The target is an Enterococcus LysM domain protein, possibly a single domain of it.

Target sequence: MAKEKKASSKEENKKELSKTTQKTIHTVSEGETASEIATRYHMSLRKLLDLNELESSNQVTEGIRLLVE

Starting antibody Fv, with VH and VL each numbered sequentially: VH: QVQLQQSGPRLVRPSQTLSLTCAISGDSAKKQLVFWSWIRQSPSRGLEWLGRTSSSRYGKNDYAVSVKSRITVNPDTSRNQFTLQLNSVTPEDTALYYCARFDFQLMRLDIWGQGTLVTVSS VL: QSALTQPASVSGSPGQSITISCTGTSSNIGASDFVSWYQQHPDKAPKVLLYEVNKRASGVSSRFSGSKSGNTASLTISGLQAEDQADYHCSSLDENLRLVFGGGTKLTVL

A model of the two together, with the target as the first chain:
């Protein structure tokens, strides 16, 4: 049932296709890294960490909600 | 145990600036993944979110459209507090003002201050 | 003038169930499941009761439940007790990450 874990990626794609500017919250998936998230939302890793007041990428763990732009 | 303690004047004259302070104990104004917020309450409007601040240099303060031209919310991390300034007040700004912490992980206002009743009157 | 519409008052007898509605728009309640309910007793600050539609805050009785359909969220209190007499406020995080509130509902337990 790995497909349910992949459904979160599909849901994130729908948010990216939204006509509004409300793509601002991302929930970290199992195995997902801070660098992958930063790339997905077209920002630097440093900007992602600073926006969420995190000191290092290892604080980005599964289940955490992050502010993204 | 996190507590928010409010201070500031209870009477403000029309056209002046309302200034309130929210002191944080048991937590840090630099706490990750939270927003420090102001809400007010009046009989006619109920609870009304006014705005929030974050300590991040990339984070943006954000404010309710109804007050955006008159409001500033600022962190004061050196004193472990945050503030509200509302300019050019009128009697319609009379309300019970609350500071509160918004927990970004659970998406809720989880800690509230005690409230400060501010009267705007001549 | 509240962004979300709640009934001004609701009443019920001990032991009954009551439901408080909270209606918004596609830009707030319809935009996400970030809907919360706050309980406020007289002269007290609000406290979070439910969040994310139906999740209970720590220490909140299972008599409190929540649901959402379209642009309307609902708080249901079963087994009504005198201590439930309070004001209840719904809130939603809109698509711009701004909180909006309902006008509040005064629950009277008769």
């Amino acid at each position: 049932m790995a497909k349910e874990k992949k459904a979160s990626s599909k849901e994130e794609n729908k948010k990216e296709l939204s006509k509004t500017t409300q793509k601002t919250i991302h929930t970290v998936s199992e195995g997902e890294t801070a660098s992958e998230i930063a790339t997905r939302y077209h920002m630097s890793l440093r900007k992602l960490l600073d926006l969420n007041e995190l000191e290092s990428s290892n604080q980005v763990t599964e289940g955490i909600r992050l502010l993204v732009e | 145990q996190v507590q928010l303690q409010q201070s500031g004047p209870r009477l403000v004259r029309p056209s002046q600036t309302l200034s309130l302070t929210c002191a944080i104990s048991g937590d840090s104004a630099k706490k990750q993944l939270v927003f420090w917020s102001w809400i007010r309450q009046s009989p006619s409007r109920g609870l009304e979110w006014l705005g929030r601040t974050s300590s991040s240099r990339y984070g943006k303060n954000d404010y309710a459209v109804s007050v955006k031209s008159r409001i500033t919310v600022n962190p004061d991390t050196s004193r472990n507090q945050f503030t509200l300034q509302l300019n050019s007040v009128t009697p319609e700004d009379t309300a019970l003002y609350y500071c509160a912490r918004f927990d970004f992980q659970l998406m809720r206002l989880d800690i509230w201050g005690q409230g400060t009743l501010v009267t705007v009157s001549s | 003038q509240s962004a979300l519409t709640q009934p001004a008052s609701v009443s019920g007898s001990p032991g009954q169930s009551i439901t408080i509605s909270c209606t918004g728009t596609s830009s707030n309640i319809g935009a996400s499941d970030f809907v919360s309910w706050y309980q406020q007793h007289p002269d007290k600050a609000p406290k979070v009761l439910l969040y994310e539609v139906n999740k209970r805050a720590s220490g909140v009785s299972s008599r409190f439940s929540g649901s959402k359909s379209g642009n309307t969220a609902s708080l249901t209190i079963s087994g009504l007790q005198a201590e439930d007499q309070a004001d209840y406020h719904c809130s939603s995080l809109d698509e711009n990450l701004r909180l909006v509130f309902g006008g509040g509902t005064k629950l009277t337990v008769l």

All complexes described here are modeled, and the binding outcomes drawn from them are predictions rather than measurements.

The first candidate, VH S55T in CDR-H2, is predicted to be harmless. Threonine retains a hydroxyl and, like serine, hydrogen-bonds to target Glu53 through both backbone and side chain. VH Gln32 loses a hydrogen bond to target Gln59 at no evident cost. The starting Fv remains the working design.

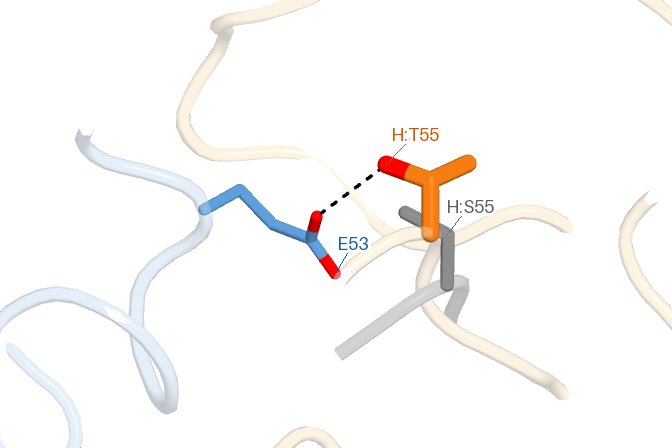
VH S55T beside target Glu53, with the old side chain in gray, the new one in orange and the target in blue. Dashes in these pictures mark polar contacts in a single prediction; only those that persist from model to model count as bonds in the text.

With VH L33N in CDR-H1, predicted affinity falls. Leucine rests against Asn52 in a target helix, whereas the asparagine variant cannot be placed reliably on the target. A nonpolar side chain probably helps seat this loop, and leucine is retained.

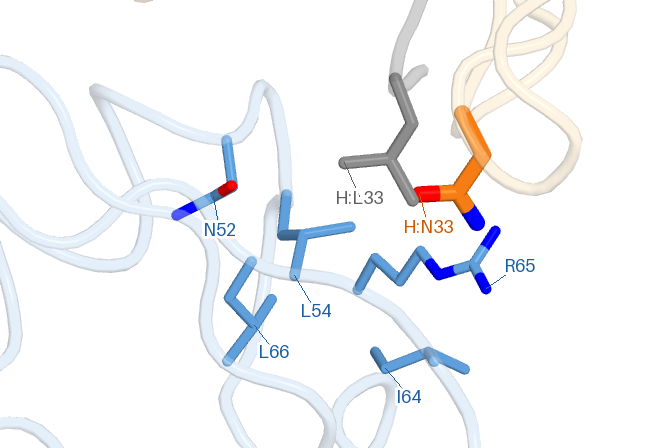
VH L33N with target Asn52, Leu54, Ile64, Arg65 and Leu66.

VH K31R, also in CDR-H1, leaves computed binding about level. Both basic residues only graze target Glu53, with no salt bridge, and the change is not kept.

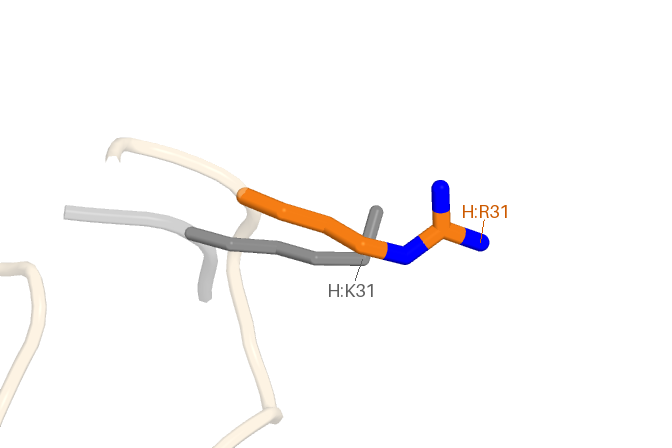
VH K31R, with no target residue near enough to draw.

VH Q105R in CDR-H3 is expected to reduce affinity. Glutamine lies against Ile64 and Arg65 of a target strand, with hydrogen bonds to Arg65 that involve the backbones of both partners. Arginine gives no dependable binding pose, perhaps because it brings extra length and positive charge next to target Arg65. Glutamine stays.

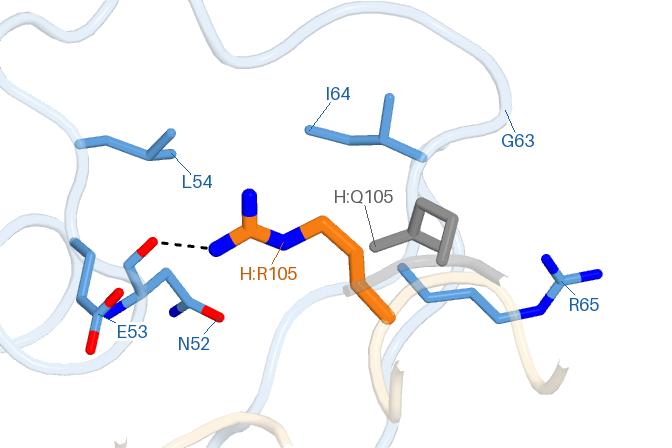
VH Q105R with target residues including Gly63, Ile64 and Arg65.

Predicted affinity holds steady with VH S56T in CDR-H2. Threonine keeps the backbone hydrogen bond to target Glu53 and adds a side-chain bond and packing there. These extra contacts bring no clear benefit, so the working design is unchanged.

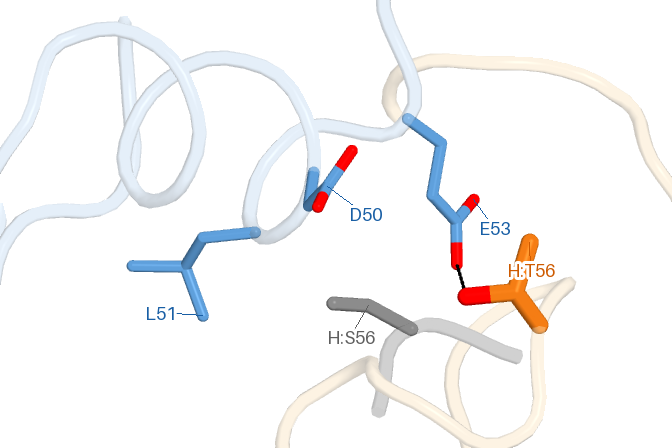
VH S56T with target Asp50, Leu51 and Glu53.

The CDR-H3 change VH L106D is predicted to be harmless. Aspartate could in principle pair with target Arg65, but it merely brushes that residue, as leucine does. VH Gln32 loses its hydrogen bond to the backbone of target Glu53. The change is set aside.

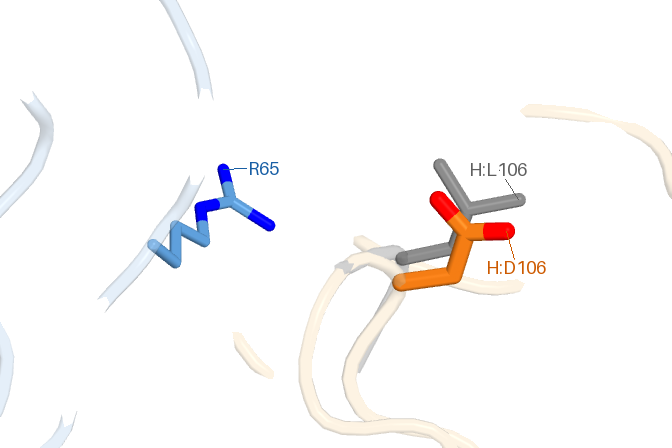
VH L106D beside target Arg65.

VH K31S has little effect on computed binding. Like lysine, serine makes only marginal contact with target Glu53, suggesting that the positive charge contributes little in this pose. VH Gln32 again loses its bond to the target Glu53 backbone, and lysine is retained.

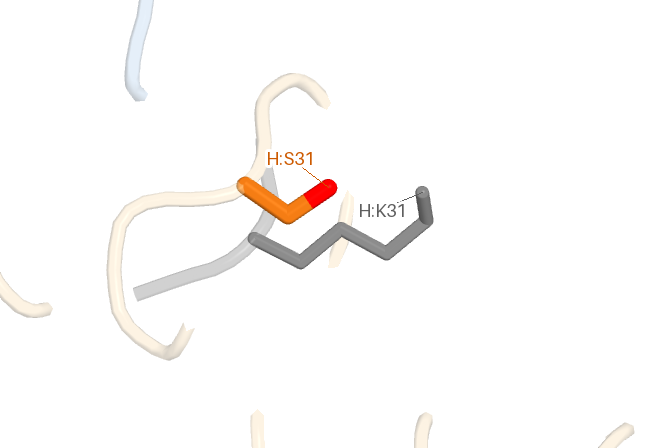
VH K31S, with no target residue within drawing distance.

VH S55V is expected neither to enhance nor to reduce affinity. Valine gives up the side-chain hydrogen bond to target Glu53 but preserves the backbone one. The hydroxyl thus appears dispensable, although serine stays in the working design.

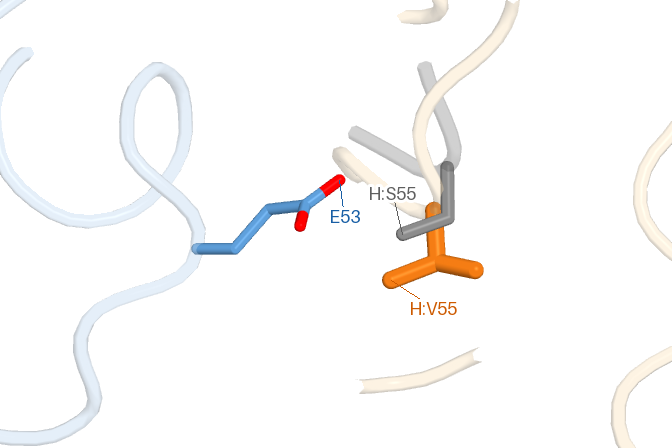
VH S55V beside target Glu53.

In CDR-L1, VL A31K leaves predicted affinity essentially unchanged. Neither alanine nor the longer, charged lysine finds a stable partner on the target, and the change is not adopted.

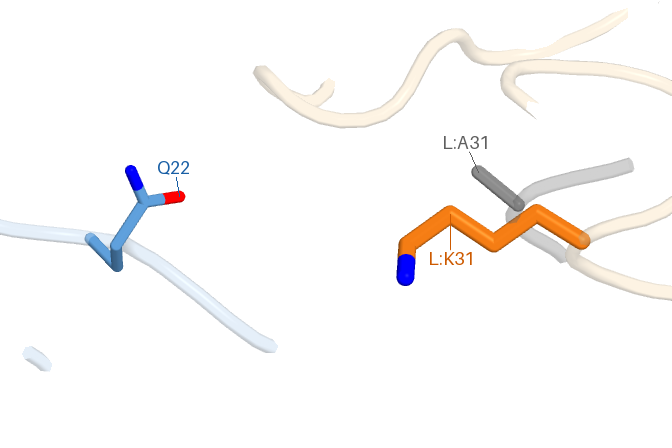
VL A31K with target Gln22.

Computed binding is about the same with VL E95N in CDR-L3. Packing against target Gln22 gives way to a glancing contact with target Lys23, so the original contact seems to matter little. Glutamate is retained.

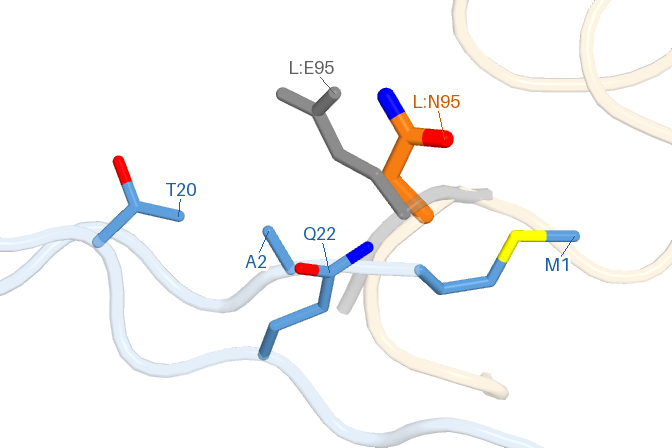
VL E95N with target Met1, Ala2, Thr20 and Gln22.

VH S56K is predicted to be harmless. The pose shifts, and lysine lies against target Glu53 while keeping the backbone hydrogen bond. The opposite charges form no salt bridge, which may explain the lack of gain. The change is not carried forward.

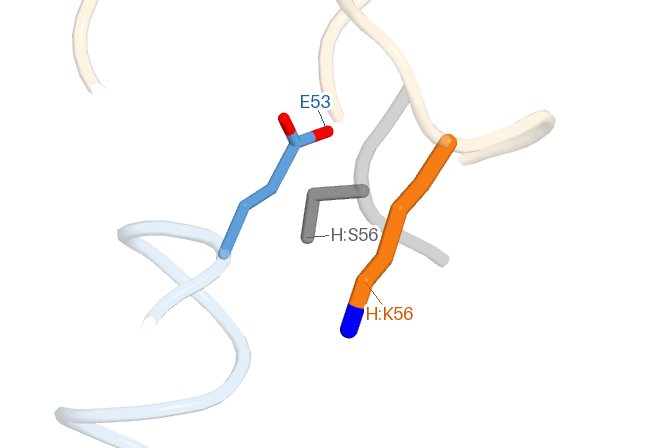
VH S56K beside target Glu53, with the old binder overlaid on the new pose.

Reversing a CDR-H2 charge with VH R57E barely moves predicted affinity. Neither side chain engages the target consistently, so the sign of the charge appears unimportant here. Arginine stays.

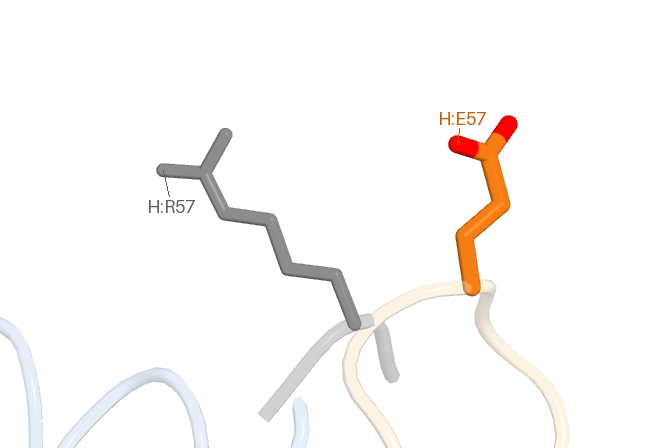
VH R57E, with the old binder overlaid on the new pose and no target residue near enough to draw.

With VL S32W in CDR-L1, predicted affinity rises. Serine has no lasting contact with the target, whereas tryptophan reaches Ile25 on a target strand. The large indole ring probably extends the hydrophobic cover that VH Phe104, VH Met107, VL Phe34 and VL Leu97 give this residue. This candidate becomes the working design.

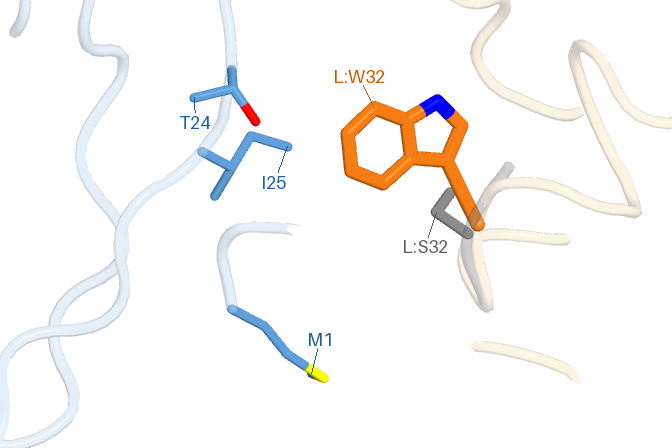
VL S32W with target Met1, Thr24 and Ile25, the old binder overlaid on the new pose.

VL L99T in CDR-L3 is predicted to be harmful. Neither residue contacts the target steadily, but other contacts rearrange. VL Leu97 leaves target Thr24 and Ile25 for target Leu67, and VH Phe104 loses its packing against target Arg65. VL Leu99 may therefore support the binding loops from behind, and it is kept.

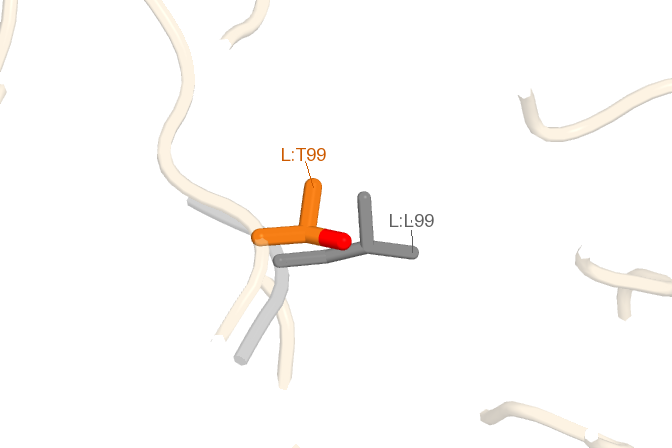
VL L99T, with no target residue near enough to draw.

Computed binding goes down with VL W32M. Methionine does not maintain the contact that tryptophan makes with target Ile25. VL Leu97 also loses target Thr24, although VH Leu33 gains packing against target Asn52. A flexible nonpolar chain seems a poor substitute for the broad, rigid ring, so tryptophan remains.

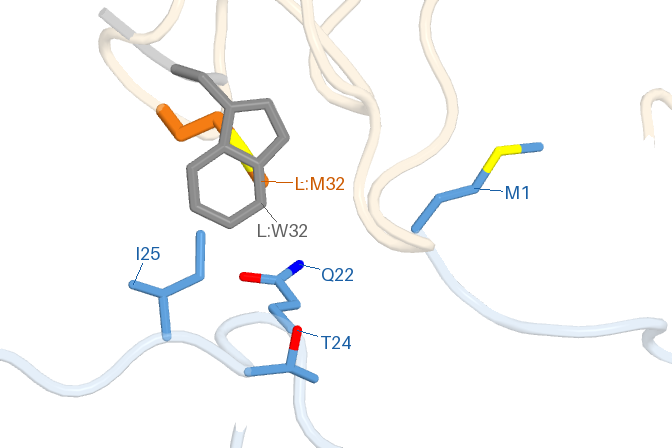
VL W32M with target Met1, Gln22, Thr24 and Ile25.

VL A31R is expected to leave affinity much as it is. Alanine has no stable target contact, and arginine only skims target Lys3 and Thr24, neither of which offers an opposite charge. The working design keeps alanine.

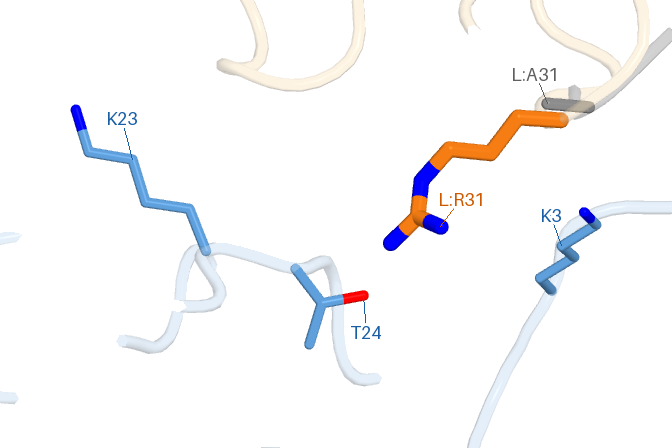
VL A31R with target Lys3, Lys23 and Thr24.

With VH A29G in CDR-H1, predicted affinity rises sharply. Neither residue makes a steady target contact, but the neighboring positions engage differently. VH Lys31 now packs against target Glu53, and VH Leu33 against target Asn52 and Leu67. VH Gln32 gives up its packing against target Glu53 and Leu54 and its hydrogen bond to target Gln59. The backbone freedom of glycine may let the loop settle more favorably, although the contacts alone do not explain the size of the gain. The change is carried forward.

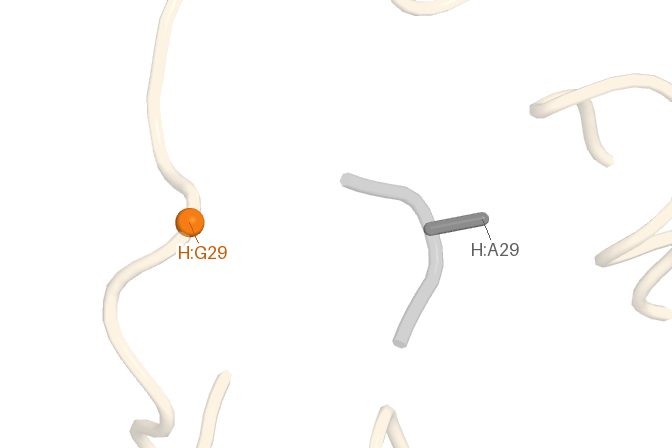
VH A29G, with the old binder overlaid on the new pose and no target residue near enough to draw.

The best design overall is VH A29G + VL S32W. Its predicted binding is far better than that of the starting Fv, and its interface is modeled with confidence.

Final sequence: VH: QVQLQQSGPRLVRPSQTLSLTCAISGDSGKKQLVFWSWIRQSPSRGLEWLGRTSSSRYGKNDYAVSVKSRITVNPDTSRNQFTLQLNSVTPEDTALYYCARFDFQLMRLDIWGQGTLVTVSS VL: QSALTQPASVSGSPGQSITISCTGTSSNIGAWDFVSWYQQHPDKAPKVLLYEVNKRASGVSSRFSGSKSGNTASLTISGLQAEDQADYHCSSLDENLRLVFGGGTKLTVL

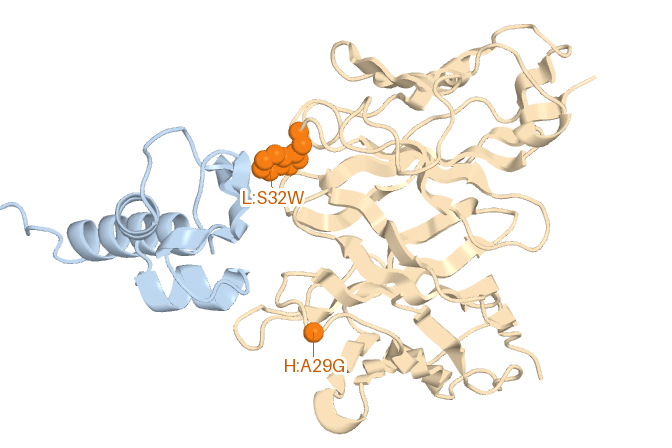
The final complex, with the target in pale blue, the binder in pale orange and the changes VH A29G + VL S32W as orange spheres.

The predictions favor a binder that covers the target strands around Ile25 and Arg65 to Leu67 with large nonpolar side chains. VH Phe104, VH Met107, VL Phe34 and VL Leu97 provide much of this cover, though none is varied here, and at VL position 32 tryptophan is preferred to serine or methionine. Target Arg65 is also held by hydrogen bonds from the neutral VH Gln105 and a salt bridge from VL Glu52. In CDR-H1, the models favor leucine at VH position 33, against target Asn52, Glu53 and Leu67. Away from direct contact, they favor VH Gly29 and VL Leu99, probably for their effects on loop shape.

In the final model, VH Ser56 and Tyr58 meet target Asp50 and Leu51, with VH Ser56 also bonding to target Glu53 through its backbone. Target Lys23 pairs with VH Asp62 but lies near the like-charged VH Arg52, an arrangement that no candidate tests. Extra side-chain contacts from VH position 56 to target Glu53 and charge changes at the rim bring no predicted gain. The predictions argue against polar replacements for VH Leu33 or VL Leu99, arginine at VH position 105, and loss of the aromatic ring at VL position 32.